# Mutating a nanobody against a bacterial carbonic anhydrase

The starting design was a 119-residue nanobody (VHH) modelled against a bacterial carbonic anhydrase. All structures and binding effects described here were computed, not measured. Residues are numbered sequentially along each chain, not by an antibody scheme.

Target: MIDLIKTSCQYEIVGILDAQLDVDSEVSGVTVLGDDSVLLELYGKGIKHACIAIGSVKDNSKRKAMYEKVKHAGFSIPTLIHPSAIISDKSQILEGVQVMAGAIVQTNALIGENTIVNTRAIVEHDCIISSHVHICSGAVMSGGCIIGEGTFIGAGATVIHGIKIGKGALIGAGSVVITNVPDGAAVKGVPAK

Starting nanobody: QVQLQESGGGLVQAGGSLRLSCAASGSISSMDRMGWYRQAPGKLRELVAAIAGDRPYDYADSVKGRFTISRDNAKNTVYLQMNSLKAEDTAVYYCNARRKPGPPFEDYWGQGTQVTVSS

Co-folded model of the target and the binder:
């Protein structure tokens, strides 16, 4: 996260909020200011931008909850795009999205709020990726896929064209998805089941 | 500045339908995302449905398959078609608009329209 912000050169990092780290300690030269309880205090002092640095491991609910907490406190959550990412000028990338190194987002794709398009992931033309999704490293969403809110697409997974994946699904790493996946389902393998 | 005005709320029997409208005073084509939220008494405001451009996304689980969001840029209006209404859908419904990510980041809210579903 810190490396992504510094590489983009669009923002100055004021500090880190973390429940586990000591106040006034440092991470990569950035001071820990406290935990989430200080959000409103920082907003009142004129700090209006926040990033969600919580990753996701099979479950995006904590990242979603933090996004919503930060938005309710009044913050803006900027979208951060690595300079090496390839983004079609006809795509729509919404608030709080993170697009990592070497990722590709093609024409008419929609990337919903707080979604991570991880390293070298590919979102092909006309995909609709909902909010709070994680498309892990090297995953490929073929043309016209629709991915429901909070879904986790495992590293190196391939989803063929036109597939609909429901909300809160889990797609195992390296899977090949050739049929639609219902809400909340966990699938893996080649073909994914 | 964008001003949003909701209409189309009211009293309806369970199983009925309503269509909410959100008229904007400025062009909505510059908005990254439009959405409908609702707030029942004693509850937090929750997202009902969102649309970016002409592409709906992010329906609440409780409304999926029953509600449809759409927009008409020529009329500067966003709609929420609500079918198969349930008592649990009773709430004040708010329209929301968001500009592209980047300074300044602005959320615009309407005043709300009451929807009451009776059994």
């Amino acid at each position: 996260m810190i490396d992504l912000i510094k590489t983009s050169c669009q923002y100055e990092i004021v500090g880190i909020l973390d429940a586990q780290l000591d106040v006034d300690s440092e991470v990569s030269g950035v001071t820990v200011l406290g935990d989430d309880s200080v959000l409103l205090e920082l907003y009142g002092k004129g700090i209006k931008h926040a990033c969600i640095a919580i990753g996701s491991v099979k479950d995006n609910s904590k990242r979603k909850a933090m996004y919503e907490k930060v938005k309710h406190a009044g913050f803006s959550i900027p979208t951060l795009i690595h300079p090496s990412a390839i983004i079609s000028d006809k795509s729509q990338i919404l608030e709080g999205v993170q697009v990592m190194a070497g990722a590709i987002v093609q024409t008419n794709a929609l990337i919903g709020e707080n979604t991570i398009v991880n390293t070298r992931a590919i979102v092909e033309h006309d995909c609709i990726i909902s909010s709070h999704v994680h498309i892990c490293s090297g995953a490929v969403m073929s043309g016209g896929c629709i991915i429901g809110e909070g879904t986790f697409i495992g590293a190196g997974a391939t989803v063929i064209h036109g597939i609909k994946i429901g909300k809160g699904a889990l797609i195992g790493a390296g899977s090949v998805v050739i049929t639609n996946v219902p809400d909340g389902a966990a699938v893996k393998g080649v073909p994914a089941k | 500045q964008v001003q949003l005005q909701e209409s189309g709320g009211g009293l309806v029997q369970a199983g009925g339908s309503l269509r909410l409208s959100c008229a904007a005073s400025g062009s909505i084509s510059s908005m990254d995302r439009m959405g409908w939220y609702r707030q029942a008494p004693g509850k937090l405001r929750e997202l009902v449905a969102a649309i970016a451009g002409d592409r709906p996304y992010d329906y609440a689980d409780s409304v999926k398959g029953r509600f449809t969001i759409s927009r008409d840029n020529a009329k500067n209006t966003v709609y929420l078609q609500m079918n198969s209404l349930k008592a649990e859908d009773t709430a004040v419904y708010y329209c929301n608009a968001r500009r592209k990510p980047g300074p300044p980041f602005e959320d615009y809210w309407g005043q709300g329209t009451q929807v009451t579903v009776s059994s």

The nanobody sat largely on target loops. Its D32 (CDR1), A52 and Y57 (CDR2) and P101 (CDR3) gathered around target L94, while R33 and R98 formed salt bridges with target E113. At the edges, nanobody F105 lay against target H49, S76 and P78, and framework D61 paired with target K167.

Each mutant was compared with the template, the best design up to that point. Mutations always refer to the nanobody.

## 1. R55I

With R55I in CDR2, computed binding went down. The arginine had hydrogen-bonded to the backbone of target N108, D126 and C127 and rested against I128. Isoleucine cannot make those side-chain bonds, which may have mattered in this template, and the mutant had no reliable placement.

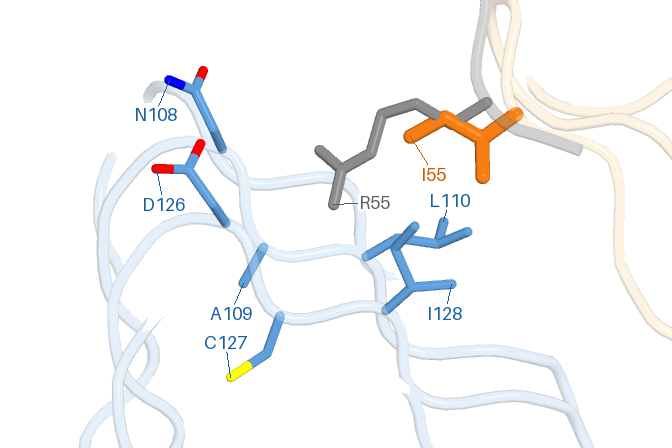
R55I near target N108, D126, C127 and I128, with the old side chain gray, the new one orange and target residues blue. These views use one predicted model apiece and draw its polar contacts as dashes; the discussion ignores those that don't recur across predictions.

## 2. G53S

G53S in CDR2 scored level with the template in the prediction and was not kept. Glycine had only grazed target Q92. Serine hydrogen-bonded to it, as did the nanobody's D32 backbone, but new bonds may merely replace bonds to water.

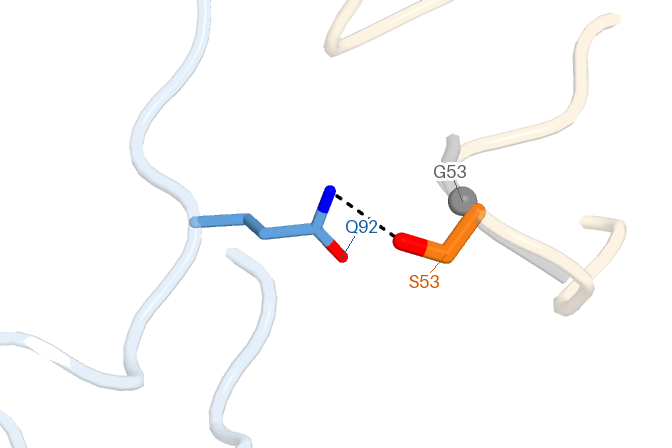
G53S beside target Q92.

## 3. Y57V

Y57V in CDR2 underperformed in silico. Tyrosine had lain against target L94, L110 and E113 and hydrogen-bonded to E113. Valine lacks both the reach and the hydroxyl for that double role, and the model could not settle on a binding mode.

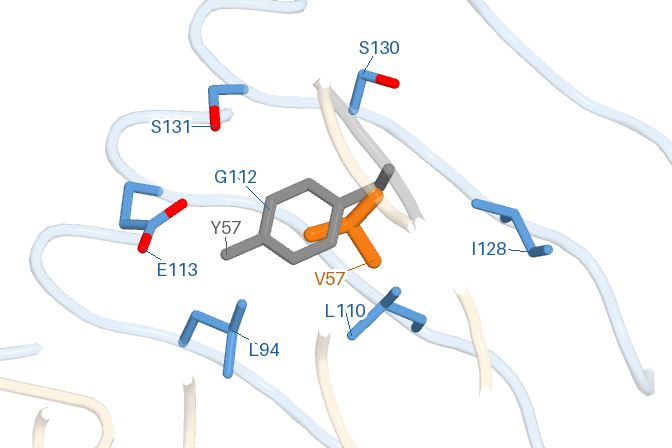
Y57V, overlaid on the template's pose, among target L94, L110 and E113.

## 4. R55Y

R55Y was less likely to bind, by the model. Its placement was uncertain, but a rigid ring is a poor substitute for the flexible arginine that had reached the target backbone at N108, D126 and C127.

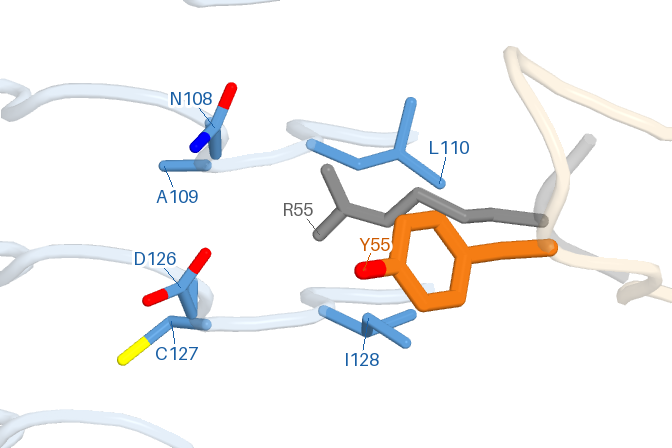
R55Y near target N108, D126, C127 and I128.

## 5. G53Y

G53Y came out behind in the prediction, with no dependable pose. Since serine had been tolerated, the space beside target Q92 may admit a small side chain but not a ring.

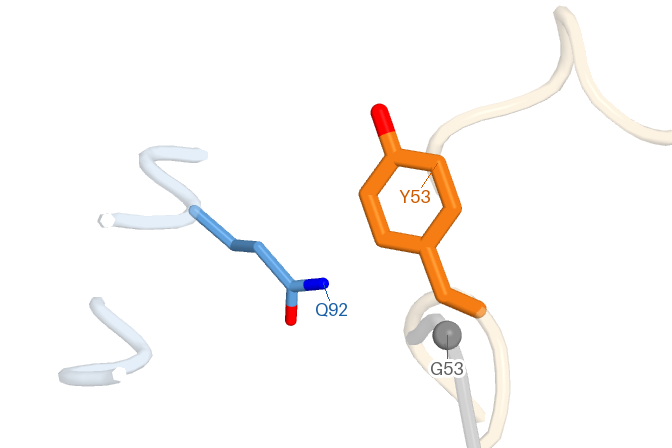
G53Y beside target Q92.

## 6. G53N and Y57I

Together, G53N and Y57I scored below the template for predicted binding, and the complex was poorly defined. Losing the tyrosine's bond to target E113 could have sufficed, as with valine, but asparagine's effect near Q92 could not be separated out.

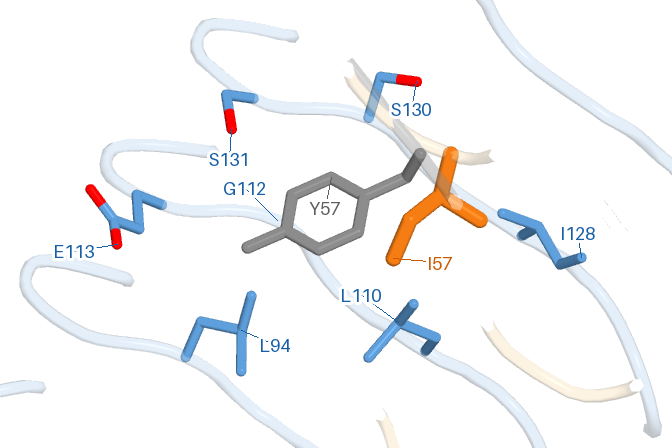
Y57I among target L94, L110 and E113.

## 7. D32V

Computed binding fell with D32V in CDR1. Aspartate had touched target L94, so a hydrophobic replacement might seem suitable, yet the mutant found no convincing position. That contact alone does not explain the loss.

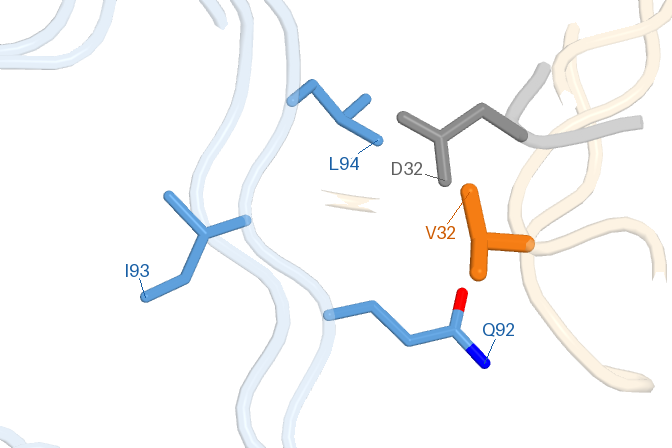
D32V near target Q92, I93 and L94.

## 8. Y57R

Y57R came out behind the template in silico. Arginine could in principle pair with target E113, but no trustworthy pose emerged. Charge apparently could not replace the ring's fit against L94 and L110.

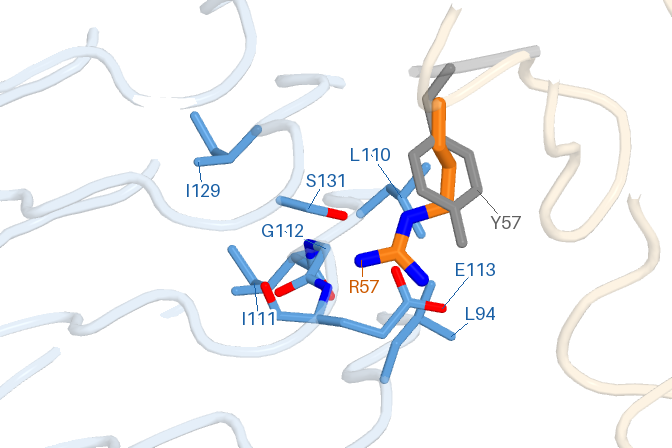
Y57R, overlaid on the template's pose, near target L94, L110 and E113.

## 9. Y57H

The model rated Y57H less likely to bind and left its orientation unresolved. Histidine is aromatic but shorter and more polar than tyrosine, so it probably could not cover the target's leucines while reaching E113.

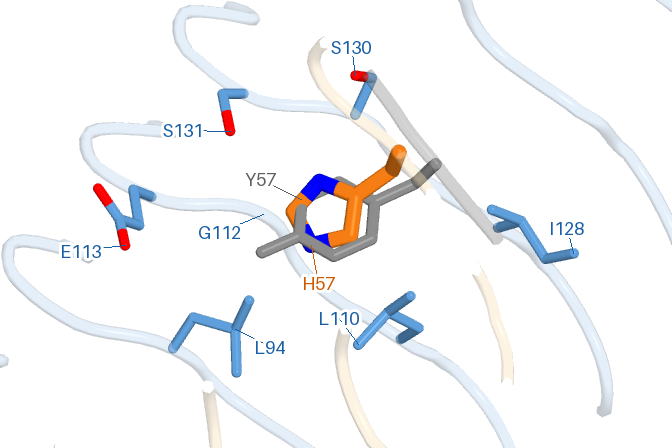
Y57H among target L94, L110 and E113.

## 10. D32K

D32K underperformed in silico and could not be placed with confidence. With both valine and lysine behind, aspartate may have offered something beyond its contact with target L94, perhaps support for its own loop or for the neighbouring nanobody R33.

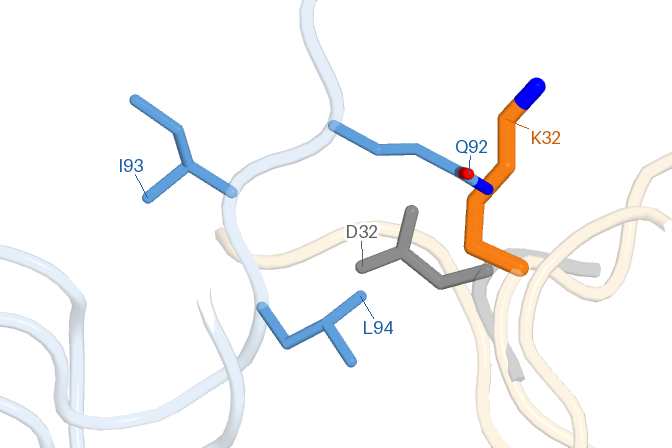
D32K near target Q92, I93 and L94.

## 11. P103D

With P103D in CDR3, computed binding went up, and this mutant became the template. Proline had only brushed target Y11, and aspartate made no lasting contact with the target. The contacts leave the gain unexplained, though removing a proline can change the shapes a loop adopts.

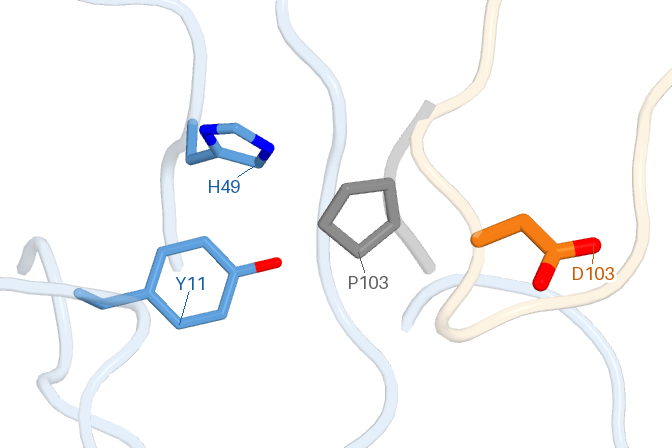
P103D near target Y11 and H49.

## 12. R55I and P104Y

R55I combined with P104Y outperformed the P103D template in silico, and both mutations were carried forward. In CDR3, P104 had made no consistent contact, whereas tyrosine spread its ring against target K48, H49 and S76. In CDR2, isoleucine kept the contact with target I128 and added L110, a good match of hydrophobic surfaces. The nanobody's G53 backbone also bonded to target Q92.

R55I had lowered predicted binding in the first mutant, but in this template the arginine's hydrogen bonding had already shrunk to target N108, so there may have been less to lose. Alternatively, the tyrosine may have outweighed a continuing cost. Neither mutation was tested alone on this template.

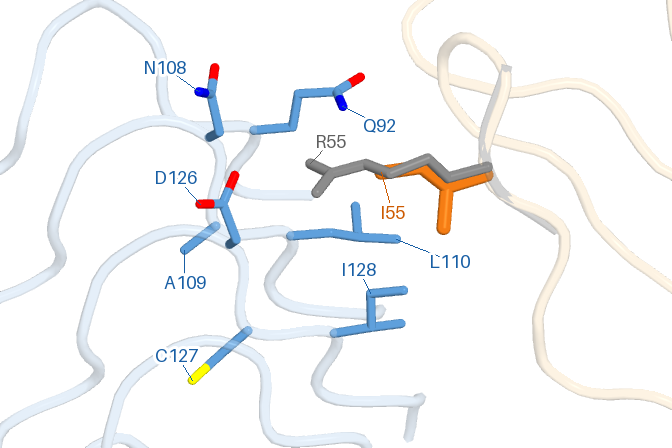
R55I near target N108, L110 and I128.

## 13. D58Y

D58Y in CDR2 sent computed binding sharply down, leaving no credible pose. Aspartate had sat close to the like charges of target E113 and E149, but it had also nestled against S131 and hydrogen-bonded to its side chain and backbone. That compact polar fit was probably worth more than relief from repulsion.

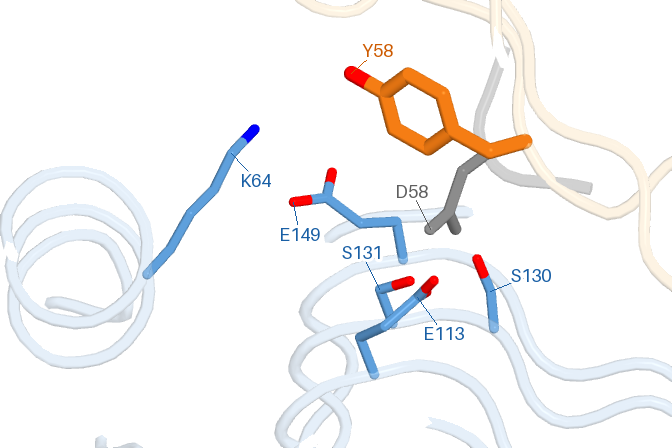
D58Y near target E113, S130, S131 and E149.

## 14. Y57W

Y57W scored far below the template in the prediction, and its docking was uncertain. Tryptophan offers ample surface for target L94 and L110, but is bulkier and lacks the hydroxyl for E113. The site appeared to require tyrosine's particular shape and chemistry.

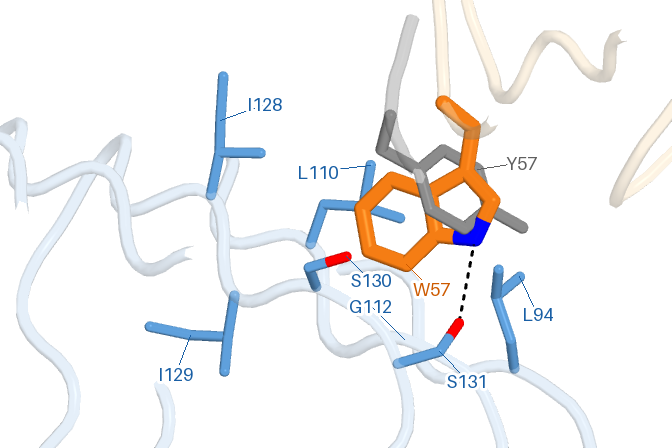
Y57W near target L94, L110 and I128.

## 15. I55W and R98V

The pair I55W and R98V was less likely to bind, by the model. Tryptophan still touched target I128 but lost L110. In CDR3, R98 had formed salt bridges with target E95 and E113 and a hydrogen bond to Y67, despite the nearby positive charge of K71. Valine only skimmed E95.

Nanobody Y104 also lost target K48, while the D103 backbone bonded to target Y11 and F105 reached target L94. The missing salt bridges are a plausible cause of the decline, but the two mutations were not separated.

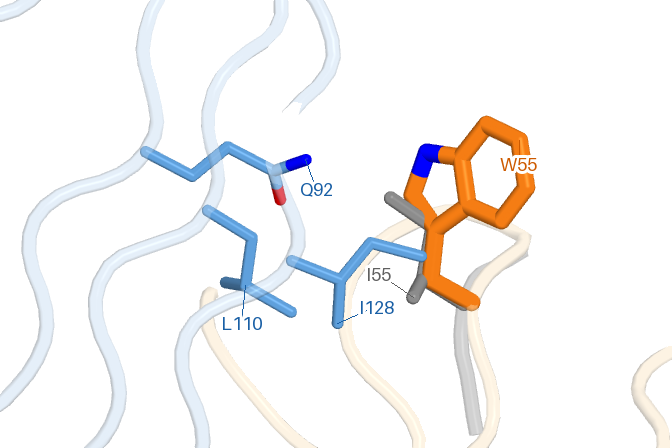
I55W near target Q92, L110 and I128.

## 16. A52V

A52V in CDR2 came out ahead in the prediction and was kept. In the template, alanine had touched only target L110. Valine reached Q92, L94 and L110, suggesting that its extra methyl groups filled spare room against the leucines. Nanobody M31 also gained contact with target Q92, while G53 lost its backbone bond there and I55 lost contact with target L110.

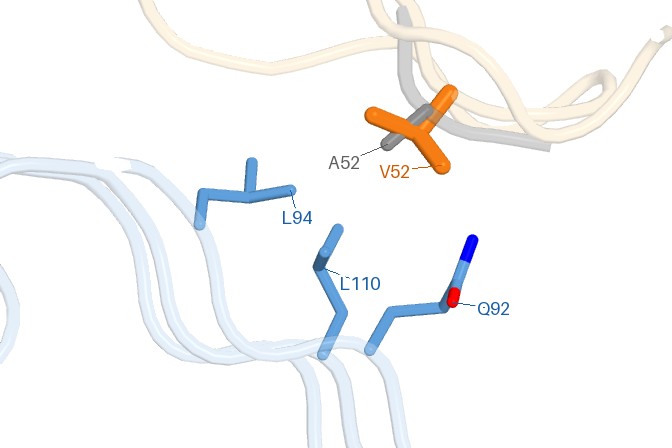
A52V beside target Q92, L94 and L110.

## The final design

The best design carried A52V, R55I, P103D and P104Y. Its computed binding was far above that of the starting nanobody, although confidence in the modelled interface was only moderate.

Final nanobody: QVQLQESGGGLVQAGGSLRLSCAASGSISSMDRMGWYRQAPGKLRELVAAIVGDIPYDYADSVKGRFTISRDNAKNTVYLQMNSLKAEDTAVYYCNARRKPGDYFEDYWGQGTQVTVSS

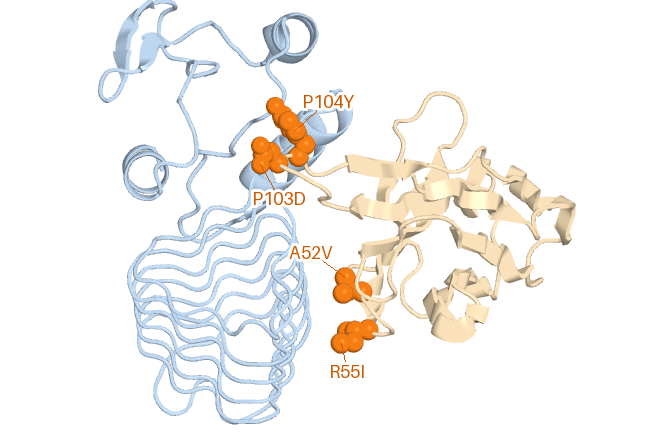
The final complex, with the target pale blue, the nanobody pale orange and the mutated side chains as orange spheres.

## What this target wants from a binder

The predictions favor a closely fitted hydrophobic centre on target L94 and L110, covered by valine at nanobody position 52 and tyrosine at 57, which also bonds to target E113. Around it, they favor keeping nanobody R33 and R98 opposite the target's acidic E113 and E95, and the short, polar D58 against target S131. Further salt bridges in the final model joined nanobody D61, K64 and D107 to target K167, D183 and K71, respectively, though none was tested by mutation.

In CDR3, the predictions favor aspartate over proline at 103. Tyrosine at 104, against target K48, H49 and S76, was favored together with isoleucine at 55, against target I128; that isoleucine alone set the starting design back.

The changes to avoid, by the model, are replacing Y57, putting a ring at 53, 55 or 58, and swapping D32 for valine or lysine. An added hydrogen bond or a removed charge repulsion was not enough by itself to raise predicted binding.